Tuning an antibody against the ribonuclease VapC

The starting design is an antibody Fv, a heavy and a light variable domain, modelled against the ribonuclease VapC from Bacteria candidate phyla. Every structure and binding effect described here is computed, and none has been measured.

Target sequence: MTRVVVDASVAVKWFVPEELSPEARMFLAAEYELLAPDLLWAELGNALWKKHRRRELDPRTARRLLRDFSRIRIEYHASERWTETALDLAIRHGVTVYDGLYLALATGSGCRLVTADRRLHEACRKGPLRHLVDWVREIP

Starting design: VH: QVQLQQSGPELEKPGASVKISCKASGYTFTDYPINWVKQSHGKSLEWIGLIFPPRGFASYNQKFRGKATLTVDKSSSTAYMDLLSLTSEDSAVYFCARFSIVFPWEAYWGSGTPVTVSS VL: DIELTQSPAIMSASPGEKVTMTCSASSSVKFIHWYQQKSGTSPKRWIYDTSNLASGVPGRFSGSGSGNSYSLTISSVEAEDDATYYCQQDWRYPITFGSGTKVEIK

This is the structural model for those sequences.
Amino acid sequence: MTRVVVDASVAVKWFVPEELSPEARMFLAAEYELLAPDLLWAELGNALWKKHRRRELDPRTARRLLRDFSRIRIEYHASERWTETALDLAIRHGVTVYDGLYLALATGSGCRLVTADRRLHEACRKGPLRHLVDWVREIP
Amino acid sequence: QVQLQQSGPELEKPGASVKISCKASGYTFTDYPINWVKQSHGKSLEWIGLIFPPRGFASYNQKFRGKATLTVDKSSSTAYMDLLSLTSEDSAVYFCARFSIVFPWEAYWGSGTPVTVSS
Amino acid sequence: DIELTQSPAIMSASPGEKVTMTCSASSSVKFIHWYQQKSGTSPKRWIYDTSNLASGVPGRFSGSGSGNSYSLTISSVEAEDDATYYCQQDWRYPITFGSGTKVEIK
Repeated sequence: MTRVVVDASVAVKWFVPEELSPEARMFLAAEYELLAPDLLWAELGNALWKKHRRRELDPRTARRLLRDFSRIRIEYHASERWTETALDLAIRHGVTVYDGLYLALATGSGCRLVTADRRLHEACRKGPLRHLVDWVREIP
Repeated sequence: QVQLQQSGPELEKPGASVKISCKASGYTFTDYPINWVKQSHGKSLEWIGLIFPPRGFASYNQKFRGKATLTVDKSSSTAYMDLLSLTSEDSAVYFCARFSIVFPWEAYWGSGTPVTVSS
Repeated sequence: DIELTQSPAIMSASPGEKVTMTCSASSSVKFIHWYQQKSGTSPKRWIYDTSNLASGVPGRFSGSGSGNSYSLTISSVEAEDDATYYCQQDWRYPITFGSGTKVEIK
């Protein structure tokens, strides 16, 4: 069982068919144990709201998808517990505190963050955090 | 309209191997995993595993590791299951099915492939 | 593995009777799905996420439960309900199925 932290960019792709959705769904396999800060719920809601504003989802579908997310077994960690570490990472590496929460959890849990957010992946790829973050397609 | 077309009945001897096919149509094959399920003589259903077509990544029920091998051919939209070292306990109907935790409202099943292992 | 125990294994009912069958999980799950299988055919998803009817399923069917204990109820059975019903969980791997409840309509 491989433990991985996932972010909203990966989780949205499970339910909304788009680029990299098949790759994201591979993390729903038995080989993976999924972790996330509880912030993930708010980020999913925001991602669905953005798709609605772009007229890609109606309100009923957006609410249903958010409910459907609860069927994925994820080990949630209280964001408050990780916020100080997240702030330190944000200051040191020029990422947001929100990105920092996922990175802090990955560090504290001894595992890697899998992302489909190109901005986050590129921000970490060439620095000291590069061993902490995997691109969703690049997992062996 | 989603369809999973399975290969026909198999009669084999103990120790042989068999390869069962499952051809998908009516959807984009690489977008969804294919599950395999064993049904012993009109009774229990056992999940064998699933395969993700984009990269051929297979995830198995530990009970079937070494017994079953799952593969795909993306060019023909076909999933395969190889059963190895057949015994009489492998006599069953084998289904391929498209179901997923993320789309719980739907499940599409093949018609099943009977496999009979006789001495 | 989460074992799903269905009860009863077999039941008989006359048209118009109410029947209830149970599915007990060896560990707590978040939801259960139900399949209907008629002799010689593939299973059909009948109820998903504990209580939602799949497309085309008659309103006389209902599902309920939580945690370790789930049930399927047919409020007034009809001849076409003669089948075996299986519960299934996909909350934890491996995916597992119940042993089935065979409903015979007399």

Residues are numbered sequentially along each chain, with no antibody numbering scheme. Binder residues are marked heavy or light.

The heavy chain's CDR-H2 loop lies across the target's Arg25, Met26, Ala29 and Glu31, where a helix runs into a loop. CDR-H3 spans the target's Phe15, Arg25, Leu28, Arg71 and Ile72. The light chain gathers around the target's Ser70, Arg71 and Arg73, and also reaches Leu28 through Ala30.

What does tyrosine in place of heavy Ile101 do?

Result: Predicted binding is much weaker. In CDR-H3, the isoleucine rests against the target's Leu28 and Ile72, while its backbone hydrogen-bonds to Arg71. The tyrosine variant has no reliable pose to inspect, but a large ring may not fit between those aliphatic side chains.

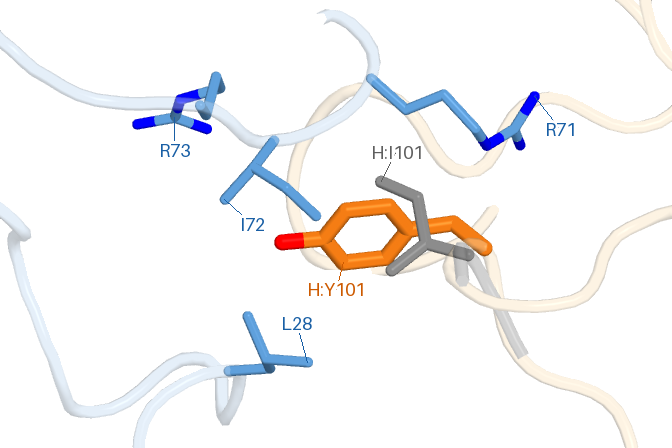
Tyrosine in place of heavy Ile101 near the target's Leu28, Arg71, Ile72 and Arg73, with the old side chain gray, the new one orange and target residues blue. These views use one predicted model apiece and draw its polar contacts as dashes; only those that persist from model to model count as bonds in the text.

How does asparagine fare in place of light Asp49?

Result: The calculation strongly disfavors it. This CDR-L2 aspartate forms a salt bridge with the target's Arg71, though it also sits near the like-charged Asp68. Asparagine keeps the shape and drops the charge, and the complex can no longer be placed with confidence. The salt bridge probably outweighs any repulsion.

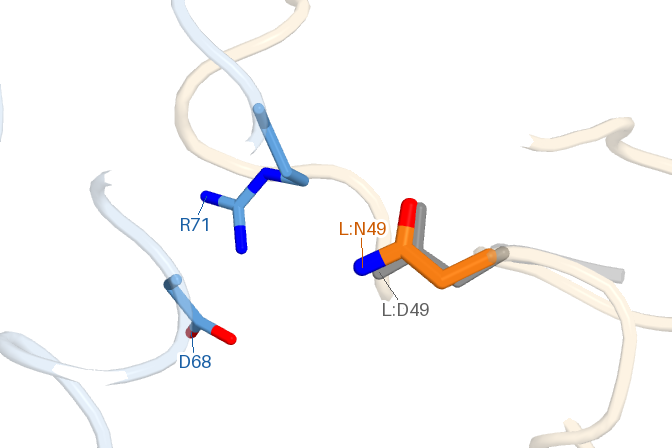
Asparagine in place of light Asp49, with the target's Asp68 and Arg71.

What happens with isoleucine in place of heavy Ser100?

Result: Predicted affinity rises, and this variant becomes the current lead. The CDR-H3 serine has no lasting contact with the target, whereas isoleucine leans on the target's Arg25. Arginine has a long hydrocarbon stem beneath its charged tip, and covering it plausibly explains the gain.

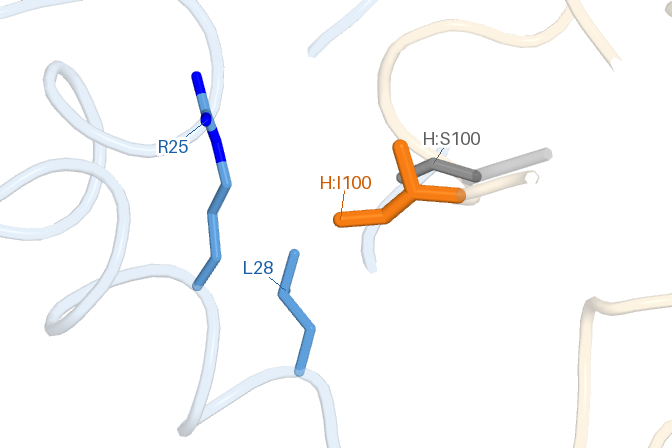
Isoleucine in place of heavy Ser100, with the target's Arg25 and Leu28.

And isoleucine in place of heavy Phe52?

Result: It ranks far lower than the current lead. The CDR-H2 phenylalanine lies against the target's Arg25, Met26 and Ala29, and the variant yields no trustworthy pose. Isoleucine is also hydrophobic, so the likely requirement is the ring's broad, flat shape.

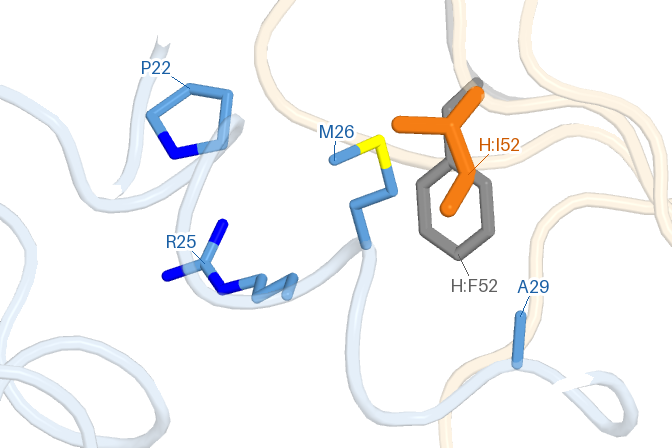
Isoleucine in place of heavy Phe52, with the target's Pro22, Arg25, Met26 and Ala29.

What comes of combining aspartate in place of heavy Phe52, glutamate in place of heavy Trp105 and tyrosine in place of light Trp91?

Result: Predicted affinity falls sharply, and the pose is unresolved. In the current lead, heavy Trp105 only grazes the target's Arg64, while light Trp91 lies against Arg71 and Arg73. Losing the ring of heavy Phe52 is a reasonable suspect after the previous round, but the mutations cannot be judged separately.

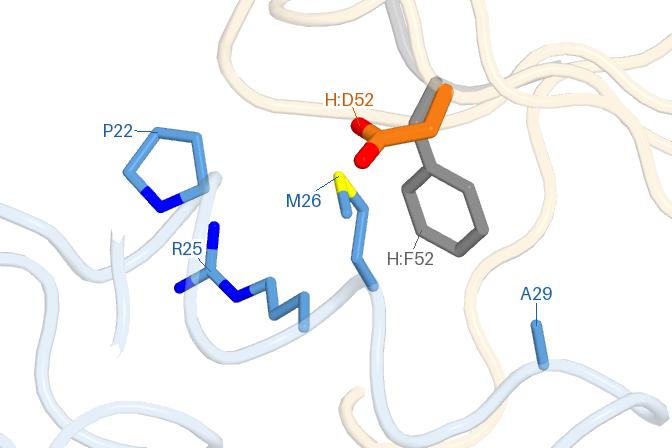
Aspartate in place of heavy Phe52, laid onto the earlier design's pose, with the target's Pro22, Arg25, Met26 and Ala29.

What about valine in place of heavy Pro54, histidine in place of heavy Phe57 and tyrosine in place of light Trp91?

Result: The calculation favors the set, and all three enter the current lead. In CDR-H2, the proline just brushes the target's Pro22, while valine sits against Pro22, Glu23 and Met26. Heavy His57 trades the phenylalanine's packing on the target's Met26, Ala29, Glu31 and Tyr32 for a hydrogen bond to Glu31. In CDR-L3, light Tyr91 keeps the target's Arg73 but loses Arg71. Fuller coverage of the helix and a polar partner for the glutamate may both help, though this round isolates neither.

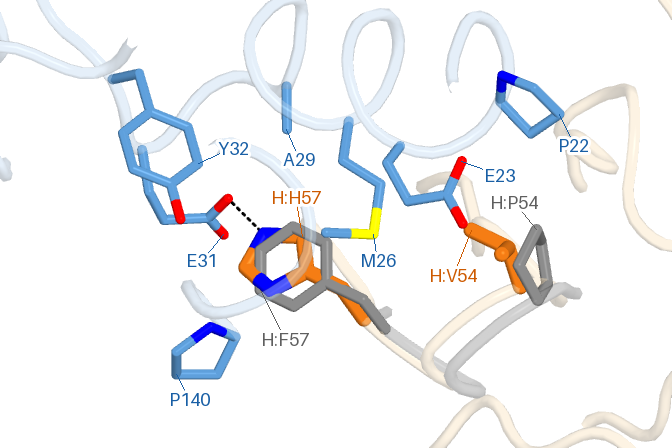
Histidine in place of heavy Phe57 and valine in place of heavy Pro54, with the target's Pro22, Glu23, Met26, Ala29, Glu31, Tyr32 and Pro140.

Does lysine in place of light Asn52 change anything?

Result: Predicted binding is stronger, so the lysine joins the current lead. Neither residue at this CDR-L2 position touches the target consistently, and the contacts do not explain the gain.

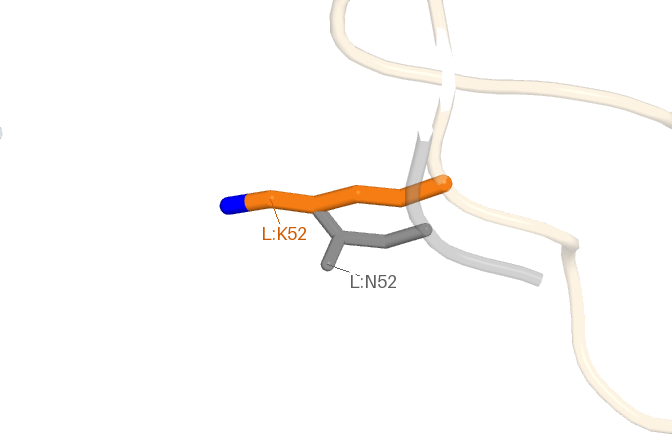
Lysine in place of light Asn52, with no target residue close enough to draw.

Where does arginine in place of heavy Phe103 leave the design?

Result: Predicted affinity is about unchanged, and the current lead keeps its phenylalanine. That CDR-H3 ring contacts the target's Phe15 and Arg25, whereas arginine merely skims Pro17. Meanwhile heavy Tyr32 comes to rest against the target's Arg25, which may offset the loss.

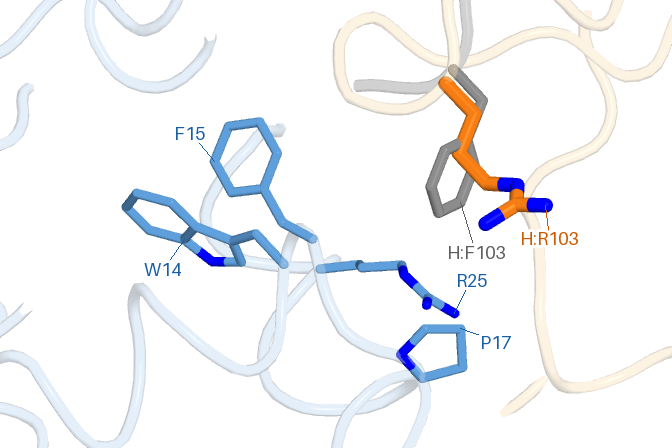
Arginine in place of heavy Phe103, with the target's Trp14, Phe15, Pro17 and Arg25.

What is the effect of valine in place of heavy Arg55?

Result: The variant ranks lower. From CDR-H2, the arginine lies along the target's Met26 and Arg137 and hydrogen-bonds to the backbone of Arg137. Valine retains only a faint touch on Met26. It lacks both the reach and the hydrogen-bond donors, which probably accounts for the drop.

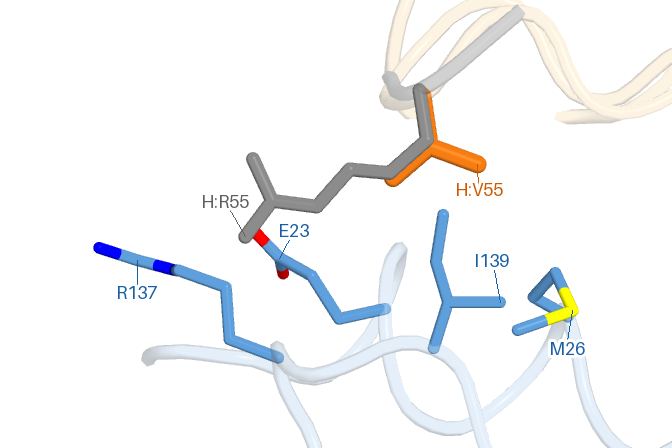
Valine in place of heavy Arg55, with the target's Glu23, Met26, Arg137 and Ile139.

How does the design respond to valine in place of light Tyr91?

Result: Predicted affinity is lower. Tyrosine, like the original tryptophan, lies against the target's Arg73, while valine makes no stable contact. Aromatic rings pair well with arginine, and valine is probably too short to substitute.

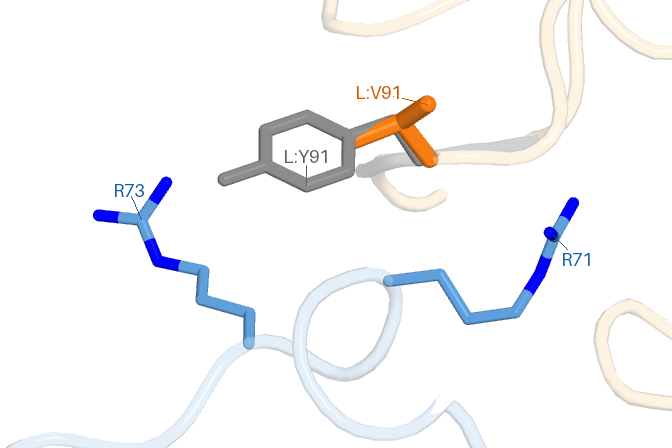
Valine in place of light Tyr91, with the target's Arg71 and Arg73.

What follows from glutamine in place of heavy Pro104?

Result: It is disfavored by the calculation. The proline presses against the target's Arg71, which glutamine hardly reaches. Heavy Ile101 also loses its backbone hydrogen bond to that arginine, and light Lys52 ends up near the target's like-charged Arg67. Proline's rigidity may hold CDR-H3 in the shape that meets Arg71.

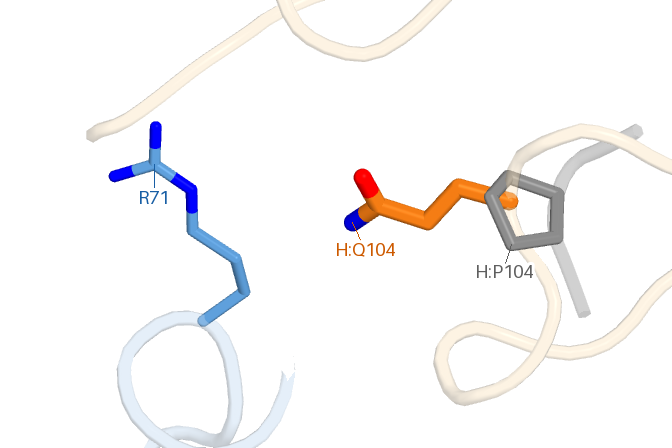
Glutamine in place of heavy Pro104, with the target's Arg71.

What do glutamate in place of heavy Asp31, proline in place of heavy Val54 and glutamate in place of heavy Trp105 do together?

Result: Predicted binding is weaker. In CDR-H1, heavy Glu31 keeps the backbone hydrogen bond to the target's Arg25 and adds a salt bridge to it. Heavy Ser59 also gains a hydrogen bond to the backbone of the target's Ala30. However, the restored proline keeps only the target's Pro22, giving up Glu23 and Met26, and heavy Glu105 loses the tryptophan's faint contact with Arg64. Lost packing may outweigh the new polar contacts, but no single mutation can be blamed.

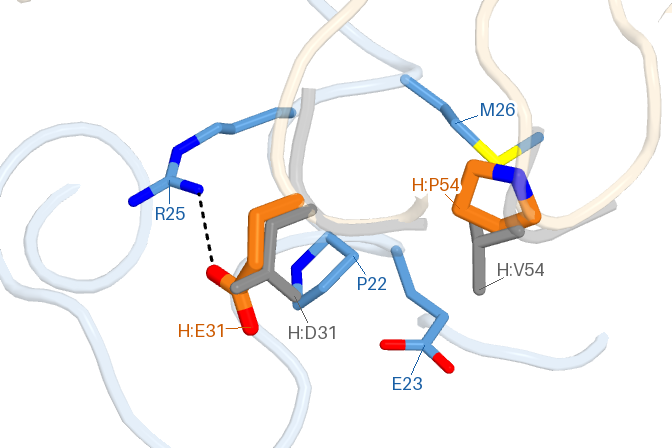
Proline in place of heavy Val54 and glutamate in place of heavy Asp31, with the target's Pro22, Glu23, Arg25 and Met26.

How does isoleucine in place of heavy Phe52 fare in the current lead, with its different neighbors?

Result: Once again, predicted affinity falls steeply. The phenylalanine still covers the target's Arg25, Met26 and Ala29, and without it no dependable pose emerges. The changes nearby in CDR-H2 do not appear to relieve the need for this ring.

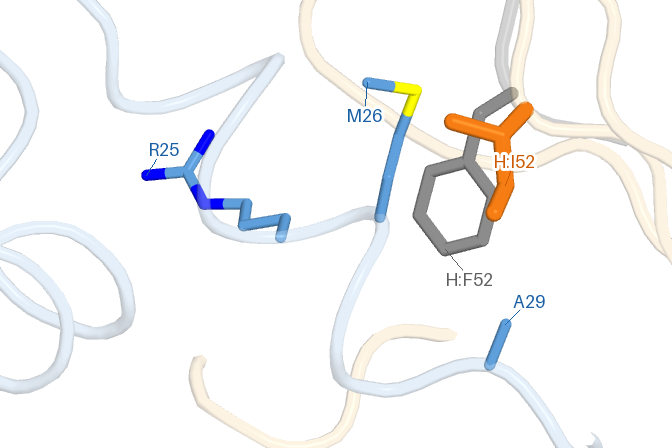
Isoleucine in place of heavy Phe52, laid onto the earlier design's pose, with the target's Arg25, Met26 and Ala29.

What does tyrosine bring in place of heavy Ile100?

Result: It ranks about level, so isoleucine stays. Tyrosine keeps the contact with the target's Arg25, hydrogen-bonds to its backbone and reaches Leu28. Heavy His57 also picks up the target's Pro140, but heavy Arg55 stops packing against Arg137 and heavy Phe103 leaves Phe15. These gains and losses may simply cancel.

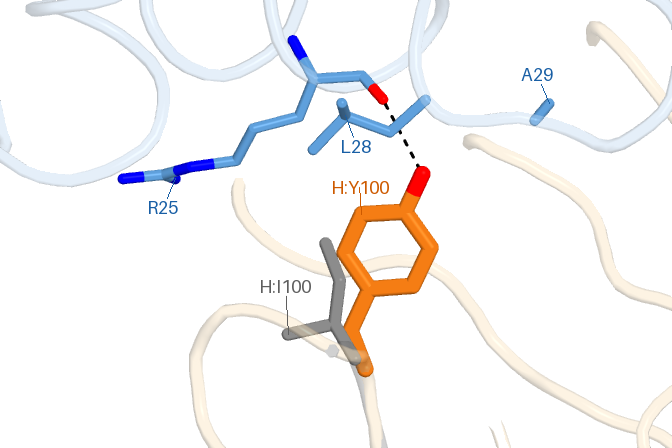
Tyrosine in place of heavy Ile100, with the target's Arg25, Leu28 and Ala29.

What about arginine in place of heavy Ile101?

Result: Predicted affinity falls. Arginine still touches the target's Ile72 and hydrogen-bonds to the backbone of Leu28, but the bond to Arg71 is gone. Heavy Ser59, Ile100 and Val102 gain contacts with the target's Ala30, Leu28 and Ile72, respectively, without making up the difference. Together with the tyrosine result, this suggests a site suited to a compact hydrophobic side chain.

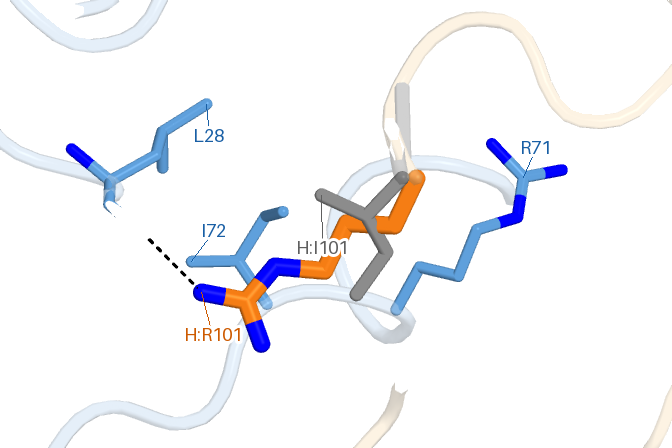
Arginine in place of heavy Ile101, with the target's Leu28, Arg71 and Ile72.

What happens with serine in place of light Lys30?

Result: The design ranks lower. The CDR-L1 lysine hydrogen-bonds to the backbone of the target's Ser70, and serine, probably too short, holds no contact. Elsewhere, heavy Arg55 also loses its packing against the target's Arg137.

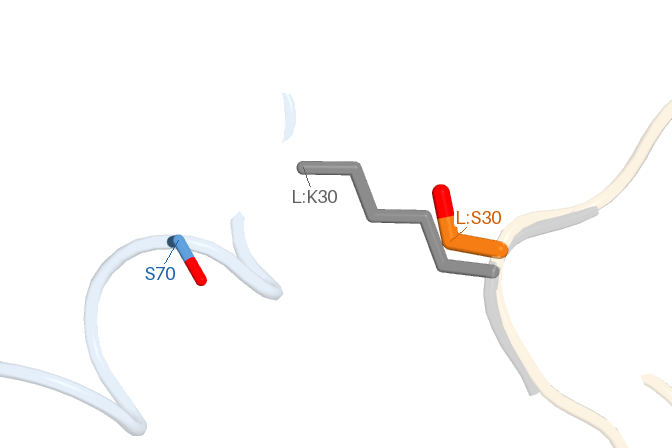
Serine in place of light Lys30, with the target's Ser70.

The best design overall carries heavy Val54, His57 and Ile100 with light Lys52 and Tyr91. It ranks far higher than the start, and its modelled interface is confident.

Final design: VH: QVQLQQSGPELEKPGASVKISCKASGYTFTDYPINWVKQSHGKSLEWIGLIFPVRGHASYNQKFRGKATLTVDKSSSTAYMDLLSLTSEDSAVYFCARFIIVFPWEAYWGSGTPVTVSS VL: DIELTQSPAIMSASPGEKVTMTCSASSSVKFIHWYQQKSGTSPKRWIYDTSKLASGVPGRFSGSGSGNSYSLTISSVEAEDDATYYCQQDYRYPITFGSGTKVEIK

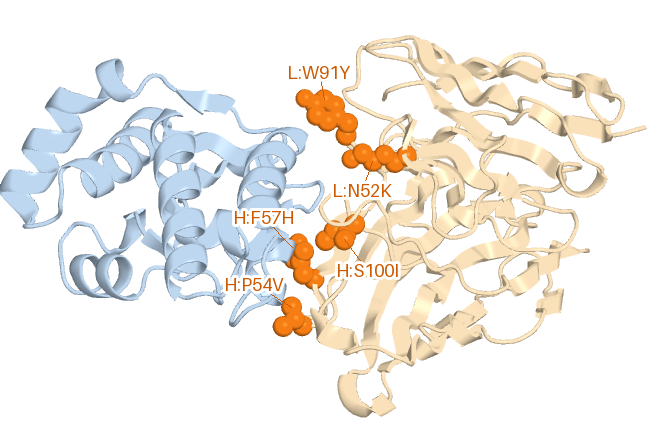
The whole final complex, with the target pale blue, the binder pale orange and the side chains that differ from the start as orange spheres.

Along the target's helix bearing Arg25 and Met26, the predictions favor close nonpolar coverage: phenylalanine at heavy 52 and a sizeable side chain, isoleucine or tyrosine, at heavy 100. Valine at heavy 54 and histidine at heavy 57 are supported only as part of a set. Heavy 103 tolerates arginine, and light Lys52 is favored for unclear reasons.

Around the target's Arg71 to Arg73, they favor a negative charge at light 49, compact isoleucine at heavy 101, proline at heavy 104 and an aromatic ring at light 91. Long hydrogen-bond donors, heavy Arg55 and light Lys30, are preferred for reaching the target's backbone at Arg137 and Ser70.

The changes the predictions most strongly advise against are removing the ring at heavy 52, neutralizing light Asp49 and putting a bulky ring at heavy 101. Shortening the long donors or the ring at light 91 is also disfavored, and an added hydrogen bond or salt bridge offers little predicted benefit when established contacts are lost along the way.